Substitutions in a nanobody modelled against a Solitalea (2Fe-2S)-binding protein

The starting design was a nanobody (VHH) of 124 residues, modelled with all three CDR loops facing a (2Fe-2S)-binding protein from Solitalea. The target sequence may represent only one domain of that protein. All structures and binding outcomes here were computed, and none has been measured.

Target sequence: MAEKWIRIDSIEWIKTDVAQNYSIGISIINGRKVCIVKTGEELHAVQNSCPHAGGNLSHGWMEENMLICPIHRHKYNLLTGRGAEQQGDCLKTYELKQTDEGVFIKFTRSFLNPFNWFK

Starting nanobody: QVQLQESGGGLVQAGGSLRLSCTVSGRTFGTSEMGWFRQAAGKGREFVAAMGSILGRTYHTDSVKGRFTISKDSAKNTMYLQMNSLKPEDTAVYYCAHINVFYTPYDVDGADNWGQGTQVTVSS

In silico complex, binder last:
């Protein structure tokens, strides 16, 4: 499998909650919308489309370490992507690295699964 | 690396208008977060306005809402600040700046590259 680090050139921060010390934004990387969450000094990246009903996760909010979809309030652990108890679903998460040259996101393609070639 | 050049400042009577320009080179204009800041004599730099590069949402400090409009022209690599209904308290050096992606656009501490500034003076 080919792995590739892509620099994040832009994040549009949509929501900042000073009291709970987080921000939620969106980026577009290789044509994909990626939801970016800043908690304290850490960045996290997840798929932007909610797995339940396709809601826009970057328009949601955080409760503790759970990202909440604004449509049906499904909850996802920001670190693991796992849905809350009884949901039975999960988010795709992306690995990030912060360097002196910028913030990078890791993408992986599977040559053995052609259905992943367009994601 | 982004290179920034402001222009369009000057002297104007209260109630008048000016349009500031920020010409940007380096990265493609639409992939970077940019904002307008200002510094009045004896004060620190403060946020004025910014435009997001993904959704195009605009942000303005409260004192300029309804009077200032931020826009961009990607073909010219230029960001604009249309300033209407100017008041003497708008007198300042105006700067455009690139904002590091880690920071929100209104955070002065996130600005990692500044233009040279352009003076705006509003007389009564």
């Amino acid at each position: 499998m080919a792995e590739k680090w892509i620099r994040i050139d832009s994040i549009e921060w949509i929501k900042t909650d000073v009291a709970q010390n987080y921000s939620i934004g969106i980026s577009i990387i290789n044509g994909r919308k990626v939801c970016i969450v800043k908690t304290g000094e850490e960045l996290h990246a997840v798929q932007n489309s909610c797995p339940h009903a396709g809601g826009n996760l970057s328009h949601g909010w955080m409760e503790e370490n759970m990202l909440i979809c604004p449509i049906h309030r499904h909850k996802y652990n920001l670190l693991t992507g796992r849905g809350a108890e009884q949901q039975g679903d999960c988010l795709k998460t992306y690995e990030l690295k912060q360097t002196d040259e910028g913030v990078f996101i890791k993408f992986t393609r599977s040559f053995l699964n052609p259905f992943n070639w367009f994601k | 690396q982004v290179q920034l050049q402001e222009s369009g400042g000057g002297l104007v009577q209260a109630g008048g208008s000016l349009r500031l320009s920020c010409t940007v080179s380096g990265r493609t204009f639409g992939t970077s977060e940019m904002g307008w800041f200002r510094q009045a004599a004896g004060k620190g730099r403060e946020f004025v306005a910014a435009m997001g590069s993904i959704l195009g949402r605009t942000y303005h400090t409260d004192s300029v809402k309804g009077r200032f409009t931020i826009s961009k022209d990607s073909a010219k690599n230029t960001m604009y600040l249309q300033m209407n209904s100017l008041k003497p308290e708008d007198t300042a050096v105006y700067y455009c700046a690139h904002i590091n992606v880690f920071y929100t656009p209104y955070d002065v501490d996130g600005a990692d590259n500044w233009g040279q500034g352009t003076q705006v003076t509003v007389s009564s």

Residues are numbered sequentially along each chain, without an antibody numbering scheme. In CDR2, binder residues I54 to R57 made backbone hydrogen bonds to target E12, while their side chains covered a patch that included target I14, I26 and I28. In CDR3, binder V101 and Y103 made backbone hydrogen bonds to target W13, and binder F102 reached toward target K38 and L43. In CDR1, binder E33 hydrogen-bonded to target S10, and binder R27 lay near the like charge of target R7. Every substitution below was in the binder, and each variant was built from and compared with the current lead, initially the starting design.

Variant 1. L55D replaced a CDR2 leucine that lay against target E12, I14 and I26 and made a backbone hydrogen bond to E12. The substitution was predicted to be strongly deleterious and was dropped. The variant could not be placed reliably on the target. A likely explanation is that aspartate removed nonpolar cover from the isoleucines and brought a negative charge close to that of E12.

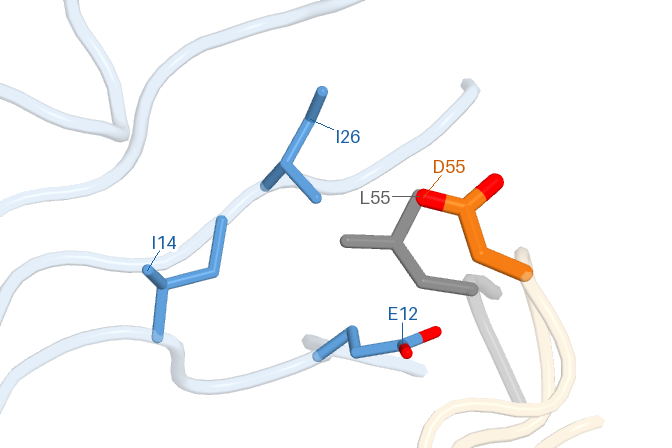
L55D is shown beside target E12, I14 and I26, with the old side chain gray, the new one orange and target residues blue. Here and below, any dashes link polar atoms that lie close in one sampled model; only those that persist from model to model count as bonds in the text.

Variant 2. L55A/F102Y changed the same leucine and a CDR3 phenylalanine that contacted target K38, E41 and L43. The pair was expected to hurt binding, and the starting design remained the current lead. Again, no dependable binding pose emerged. Alanine may have been too short to cover the target isoleucines, or the tyrosine hydroxyl may have been poorly accommodated; the two effects could not be separated.

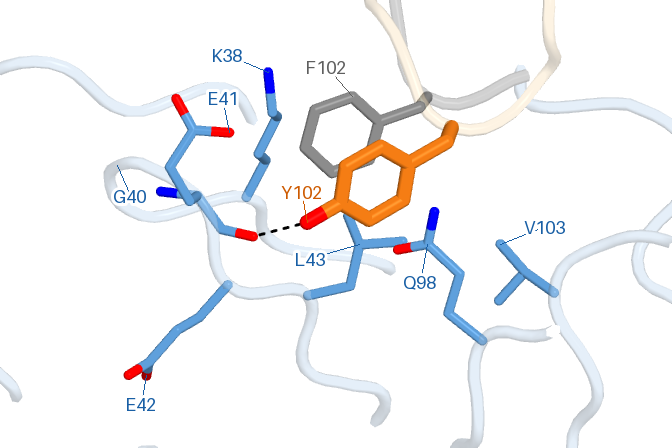
F102Y is shown with nearby target residues, including K38, E41, L43 and V103.

Variant 3. V101L/F102L altered neighbouring CDR3 residues. The valine had touched target S10, I11 and V103, and the phenylalanine target K38, E41 and L43. This variant was predicted to strengthen binding and became the current lead. Binder L101 rested on target I11 and binder L102 on target L43 and V103, and their respective backbone bonds to target W13 and K38 survived. Binder T104 gained contact with target T16, and binder R27 no longer lay close to target R7. Flexible aliphatic side chains may have fitted this nonpolar surface better, although neither leucine could be credited alone.

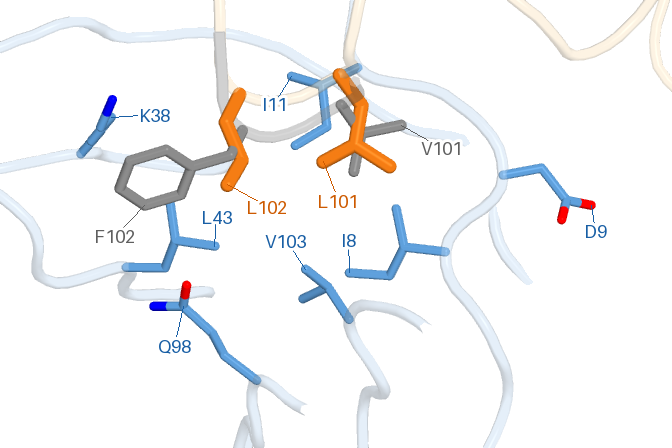
V101L/F102L is shown with target residues including I11, K38, L43 and V103.

Variant 4. P105W put a large aromatic residue in place of a CDR3 proline that had no persistent contact with the target. It was predicted to be neutral and was not retained. The tryptophan hydrogen-bonded to the backbone of target W13, but binder Y59 gave up its own bond there in exchange for one to target E12. Binder R57 also stopped lying against target E12 and I14. The gains and losses apparently cancelled.

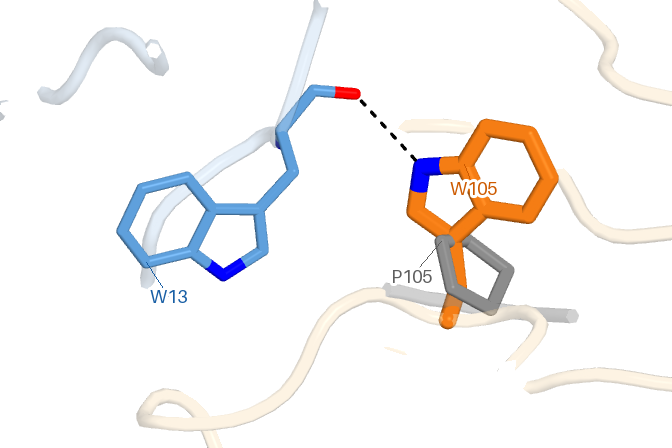
P105W is shown next to target W13.

Variant 5. S32A/I54V changed a CDR1 serine that only grazed target D9 and S10, together with a CDR2 isoleucine seated on target E12, I26, S27 and I28. The combination was predicted to weaken binding, leaving the current lead unchanged. Valine kept those contacts and the backbone bond to target E12, whereas alanine made no lasting contact, and binder R57 lost touch with target I14. Loss of the serine hydroxyl was a possible cause, but these small differences did not establish one.

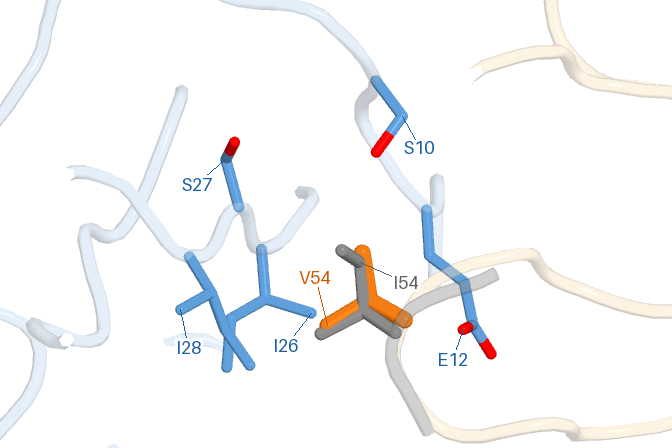
I54V is shown among target S10, E12, I26, S27 and I28.

Variant 6. Y59F/L102I removed the hydroxyl from a tyrosine that hydrogen-bonded to the backbone of target W13, and changed the branching of the leucine that lay on target L43 and V103. The pair was expected to hurt binding severely and was discarded. Binder F59 merely brushed target W13, while binder I102 kept the backbone bond to target K38 but lost both nonpolar contacts. Isoleucine branches closer to the backbone than leucine, which may have spoiled the fit, and the missing hydrogen bond may also have contributed.

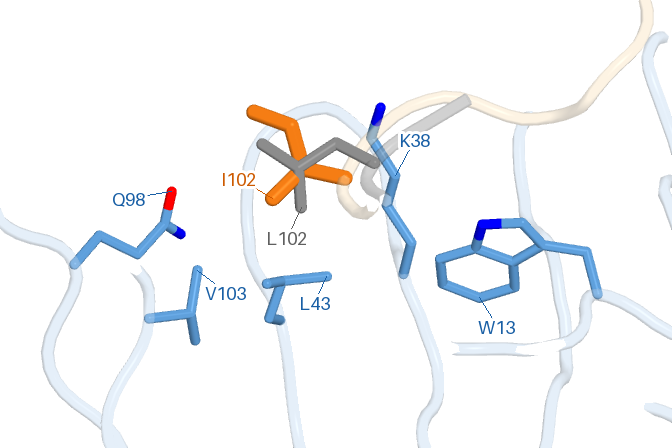
L102I is shown with target W13, K38, L43, Q98 and V103.

Variant 7. T31S/L102Y trimmed a CDR1 threonine that lightly touched target D9 and S10, and enlarged the leucine next to target K38, L43 and V103. A large loss of binding was predicted, so the current lead stood. The model gave no trustworthy pose. The same had happened with tyrosine at binder position 102 in variant 2, suggesting that a bulky, polar-tipped ring suited this site poorly, although both variants carried a second substitution.

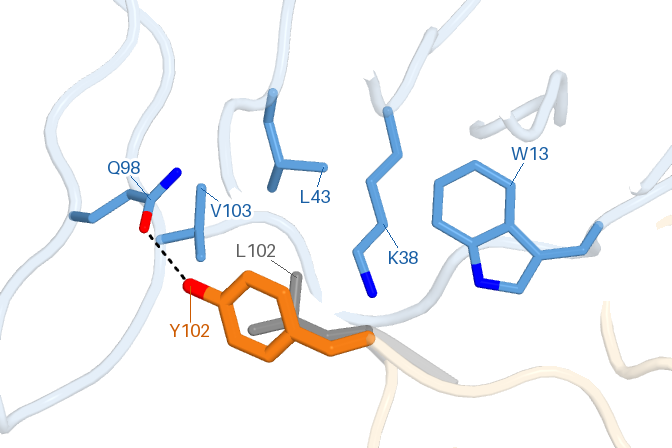
L102Y is shown with target W13, K38, L43, Q98 and V103.

Variant 8. T31I/E33L made CDR1 more hydrophobic. The threonine had only skimmed target D9 and S10, and the glutamate, in the current lead, lay against target S10 near the like charge of target E12. This variant was predicted to be deleterious and was set aside. Binder I31 formed a backbone-to-backbone hydrogen bond with target D9, binder L33 found no stable partner, and binder I54 gained contact with target S10. An added bond and the removal of a repulsion would ordinarily help, so the contacts did not explain the result.

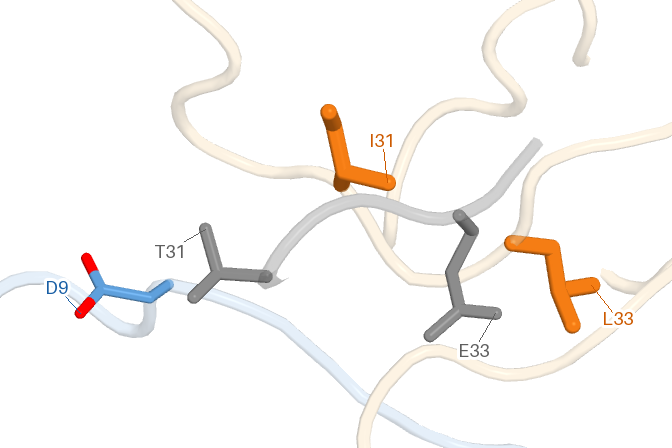
T31I/E33L is shown near target D9, with the old binder laid onto the new pose.

Variant 9. F29N/Y103S replaced two aromatic residues with small polar ones. The CDR1 phenylalanine had no consistent target contact, and the CDR3 tyrosine made a backbone hydrogen bond to target W13. The pair was predicted to be beneficial and was carried forward. Binder N29 hydrogen-bonded to the backbone of target D100 and lay against target E101. Binder T28 and T31 gained backbone bonds to target R7 and I11, respectively, and binder I54 reached target S10. Binder S103 only grazed target W13, and binder Y59 lost its bond to that residue. Closer engagement of CDR1 probably outweighed these losses, though neither substitution was tested alone.

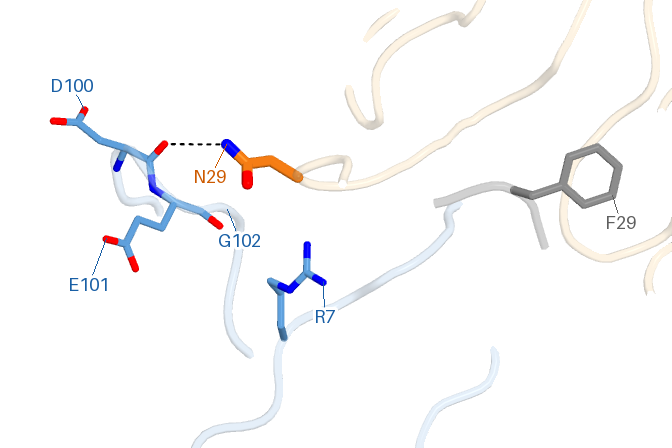
F29N is shown with target R7, D100, E101 and G102, with the old binder laid onto the new pose.

Variant 10. I54V, now on its own, shortened the CDR2 residue that contacted target S10, I11, E12, I26, S27 and I28. It was expected to help binding, and the variant became the current lead. Valine preserved all of these contacts and the backbone bond to target E12, so the contacts offered no clear reason for the gain. The contrast with variant 5 suggested that either S32A had been the liability there or valine fitted better once the surrounding interface had changed.

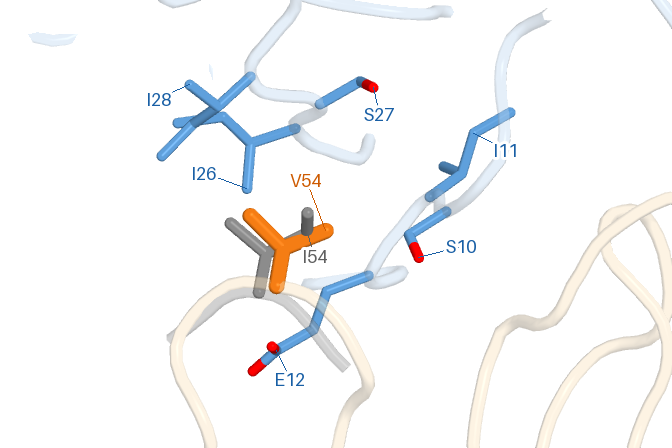
I54V is shown among target S10, I11, E12, I26, S27 and I28.

Variant 11. S32A/P105W revisited the serine, now in slight contact with target I11, E12 and W13, and the proline, which still had no regular partner. Binding was predicted to weaken, and neither substitution was kept. Binder W105 lay against target E12 and W13 and bonded to the W13 backbone, while binder A32 made no sustained contact. Binder L102 and T104 gained contacts with target V103 and W13, respectively, but binder R57 lost target I14 and binder L101 lost target I8. Since P105W alone had been neutral in an earlier background, suspicion fell on S32A, which this variant shared with variant 5.

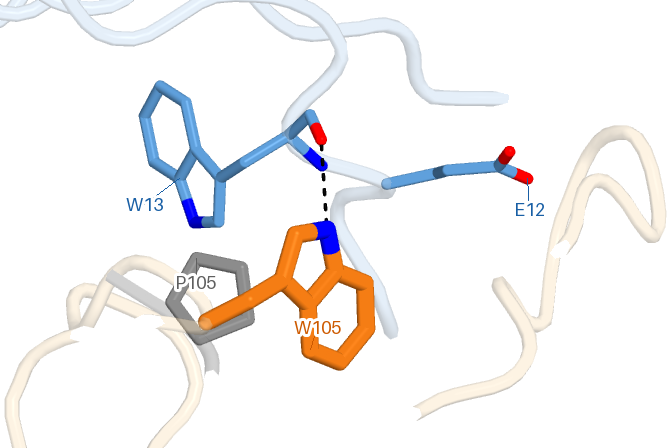
P105W is shown beside target E12 and W13.

Variant 12. T31K/G52N changed the threonine whose backbone now paired with target D9 and I11, and a CDR2 glycine at the fringe of target E12. The variant was predicted to be highly deleterious and was rejected. Its position on the target was uncertain. The long lysine may have disturbed the backbone pairing, or asparagine may have been too large for the space left by glycine.

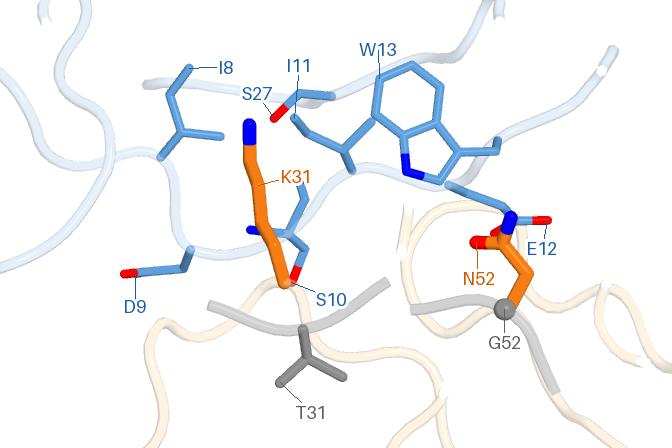
T31K/G52N is shown near target D9, I11, E12 and W13, with the variant laid onto the earlier design's pose.

Variant 13. N29S/V54Y shortened the asparagine that engaged target D100, E101 and G102, and enlarged the valine nestled between target S10 to E12 and I26 to I28. These substitutions were expected to hurt binding greatly, and the current lead was retained. Binder S29 lost the asparagine's contacts and only brushed target D9. Binder Y54 bonded to the backbone of target S10, binder S53 gained bonds to target S10 and E12, and binder L55 touched target I14. However, binder G56 and R57 lost their backbone bonds to target E12. The ring may have displaced CDR2 while the serine loosened CDR1.

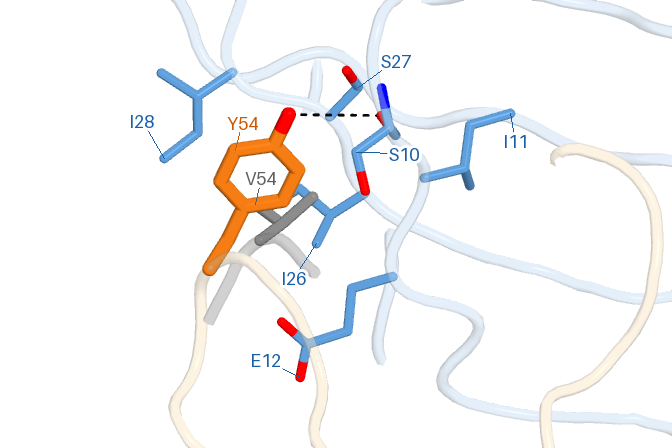
V54Y is shown among target S10, I11, E12, I26, S27 and I28.

Variant 14. R27Y/G52L replaced the arginine that again lay near the positive charge of target R7, and the glycine bordering target E12. The pair was predicted to weaken binding sharply and was not adopted. No reliable pose was obtained. Removing a charge repulsion should not itself be harmful, so crowding at binder position 52, as suspected in variant 12, was a plausible cause. An effect of the tyrosine could not be excluded.

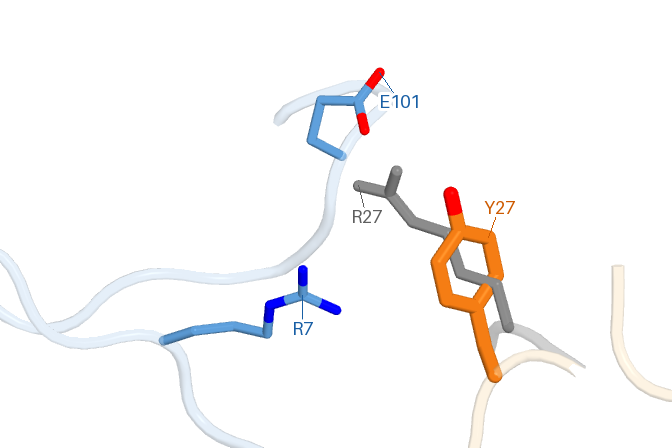
R27Y is shown near target R7 and E101, with the variant laid onto the earlier design's pose.

Variant 15. E33S/R57T exchanged two long charged residues for short hydroxyl-bearing ones. The glutamate no longer had a steady target contact, while the arginine lay along target E12 and I14 and made a backbone bond to E12. The variant was predicted to be beneficial and became the current lead. Binder T57 kept the backbone bond and added a side-chain hydrogen bond to target E12. Binder S33 had no regular partner, and binder L101 lost contact with target I8. The new bond may have helped, as may the removal of a negative charge near an acidic stretch of the target.

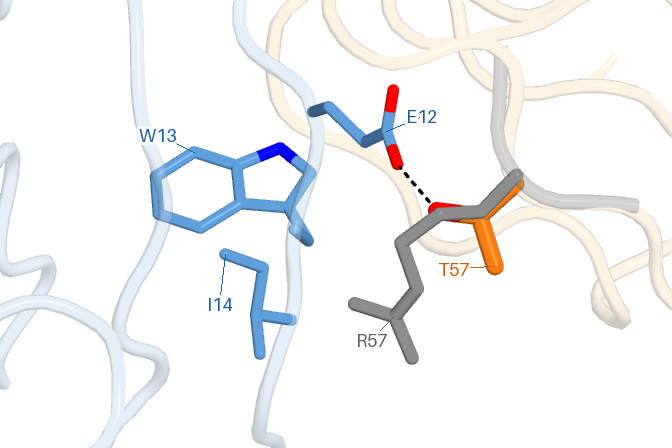
R57T is shown with target E12, W13 and I14.

Variant 16. T57R/L101I restored arginine in place of the threonine bonded to target E12, and changed the leucine that touched target S10, I11 and V103. The predicted effect was neutral, so binder T57 and L101 stayed. The arginine kept the backbone bond and lay against target E12, but the side-chain bond disappeared. The isoleucine traded target V103 for I8 and kept the backbone bond to target W13, and binder S53 gained a bond to target S10. Either both positions tolerated these alternatives or their effects offset each other.

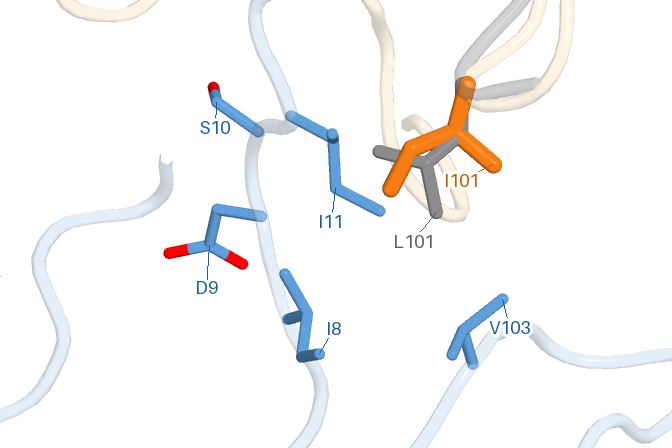
L101I is shown with target I8, D9, S10, I11 and V103.

Variant 17. S32T/T104N altered the serine that skimmed target I11, E12 and W13, and the CDR3 threonine resting on target T16. The pair was expected to hurt binding and was dropped. Binder T32 bonded to the backbone of target I11 and lay against target W13, but binder N104 kept only a marginal contact with target T16. That loss may have outweighed the gains, or the extra methyl group at binder position 32 may have been unwelcome.

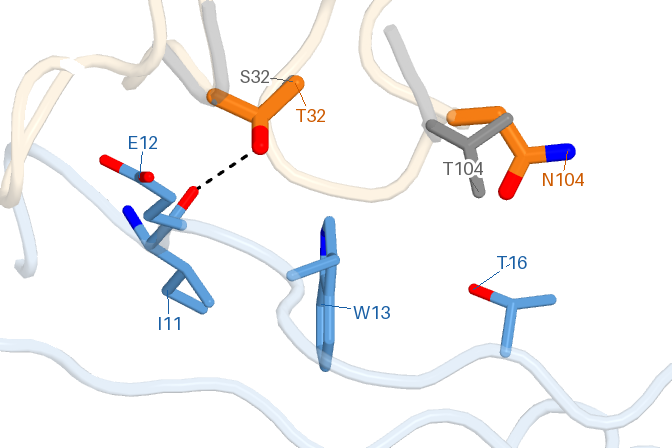
S32T/T104N is shown with target I11, E12, W13 and T16.

Variant 18. S32D/G52Q changed the same serine and the glycine next to target E12. This variant was predicted to be strongly deleterious, and the current lead was kept. The complex could not be modelled with confidence. Aspartate may have been repelled by target E12, and glutamine, like asparagine and leucine before it, may have overcrowded binder position 52.

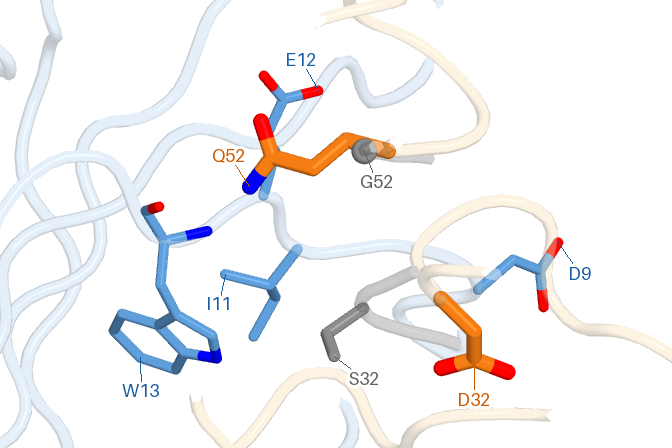
S32D/G52Q is shown near target D9, I11, E12 and W13, with the variant laid onto the earlier design's pose.

The best design overall was variant 15, which carried F29N/E33S/I54V/R57T/V101L/F102L/Y103S. It was predicted to bind far better than the starting design, and its interface was modelled with confidence.

Final nanobody: QVQLQESGGGLVQAGGSLRLSCTVSGRTNGTSSMGWFRQAAGKGREFVAAMGSVLGTTYHTDSVKGRFTISKDSAKNTMYLQMNSLKPEDTAVYYCAHINLLSTPYDVDGADNWGQGTQVTVSS

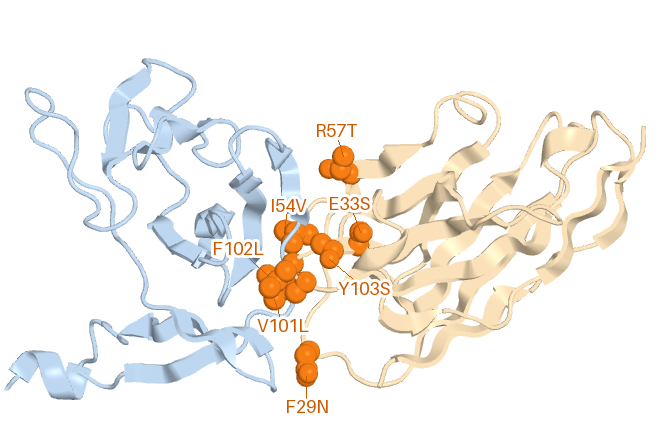
The whole final complex is shown with the target pale blue, the binder pale orange and the side chains that differ from the start as orange spheres.

The predictions favored a binder that combined backbone hydrogen bonds along target D9 to W13 with modest aliphatic side chains on the neighbouring nonpolar patches. In CDR2, binder residues 54 to 57 held target E12 through their backbones, with valine at 54 against target I26 and I28, leucine at 55 against I26, and threonine at 57, although arginine also appeared workable there. In CDR3, the favored residues were leucine or possibly isoleucine at binder position 101 over target I11, leucine at 102 over target L43, and threonine at 104 against target T16. In CDR1, they were asparagine at 29, bonding to target R7 and the D100 backbone, and threonine at 31, whose backbone paired with target D9 and I11.

The clearest thing to avoid, according to the predictions, was aspartate at binder position 55, beside target E12. Also disfavored, though only ever in paired substitutions, were alanine at 55, tyrosine at 54, tyrosine or isoleucine at 102, and every replacement tried for binder T31, S32 and G52. Small residues at 32 and 52 thus seemed worth keeping despite their slight contacts, and added bulk or extra hydrogen bonds did not by themselves improve predicted binding.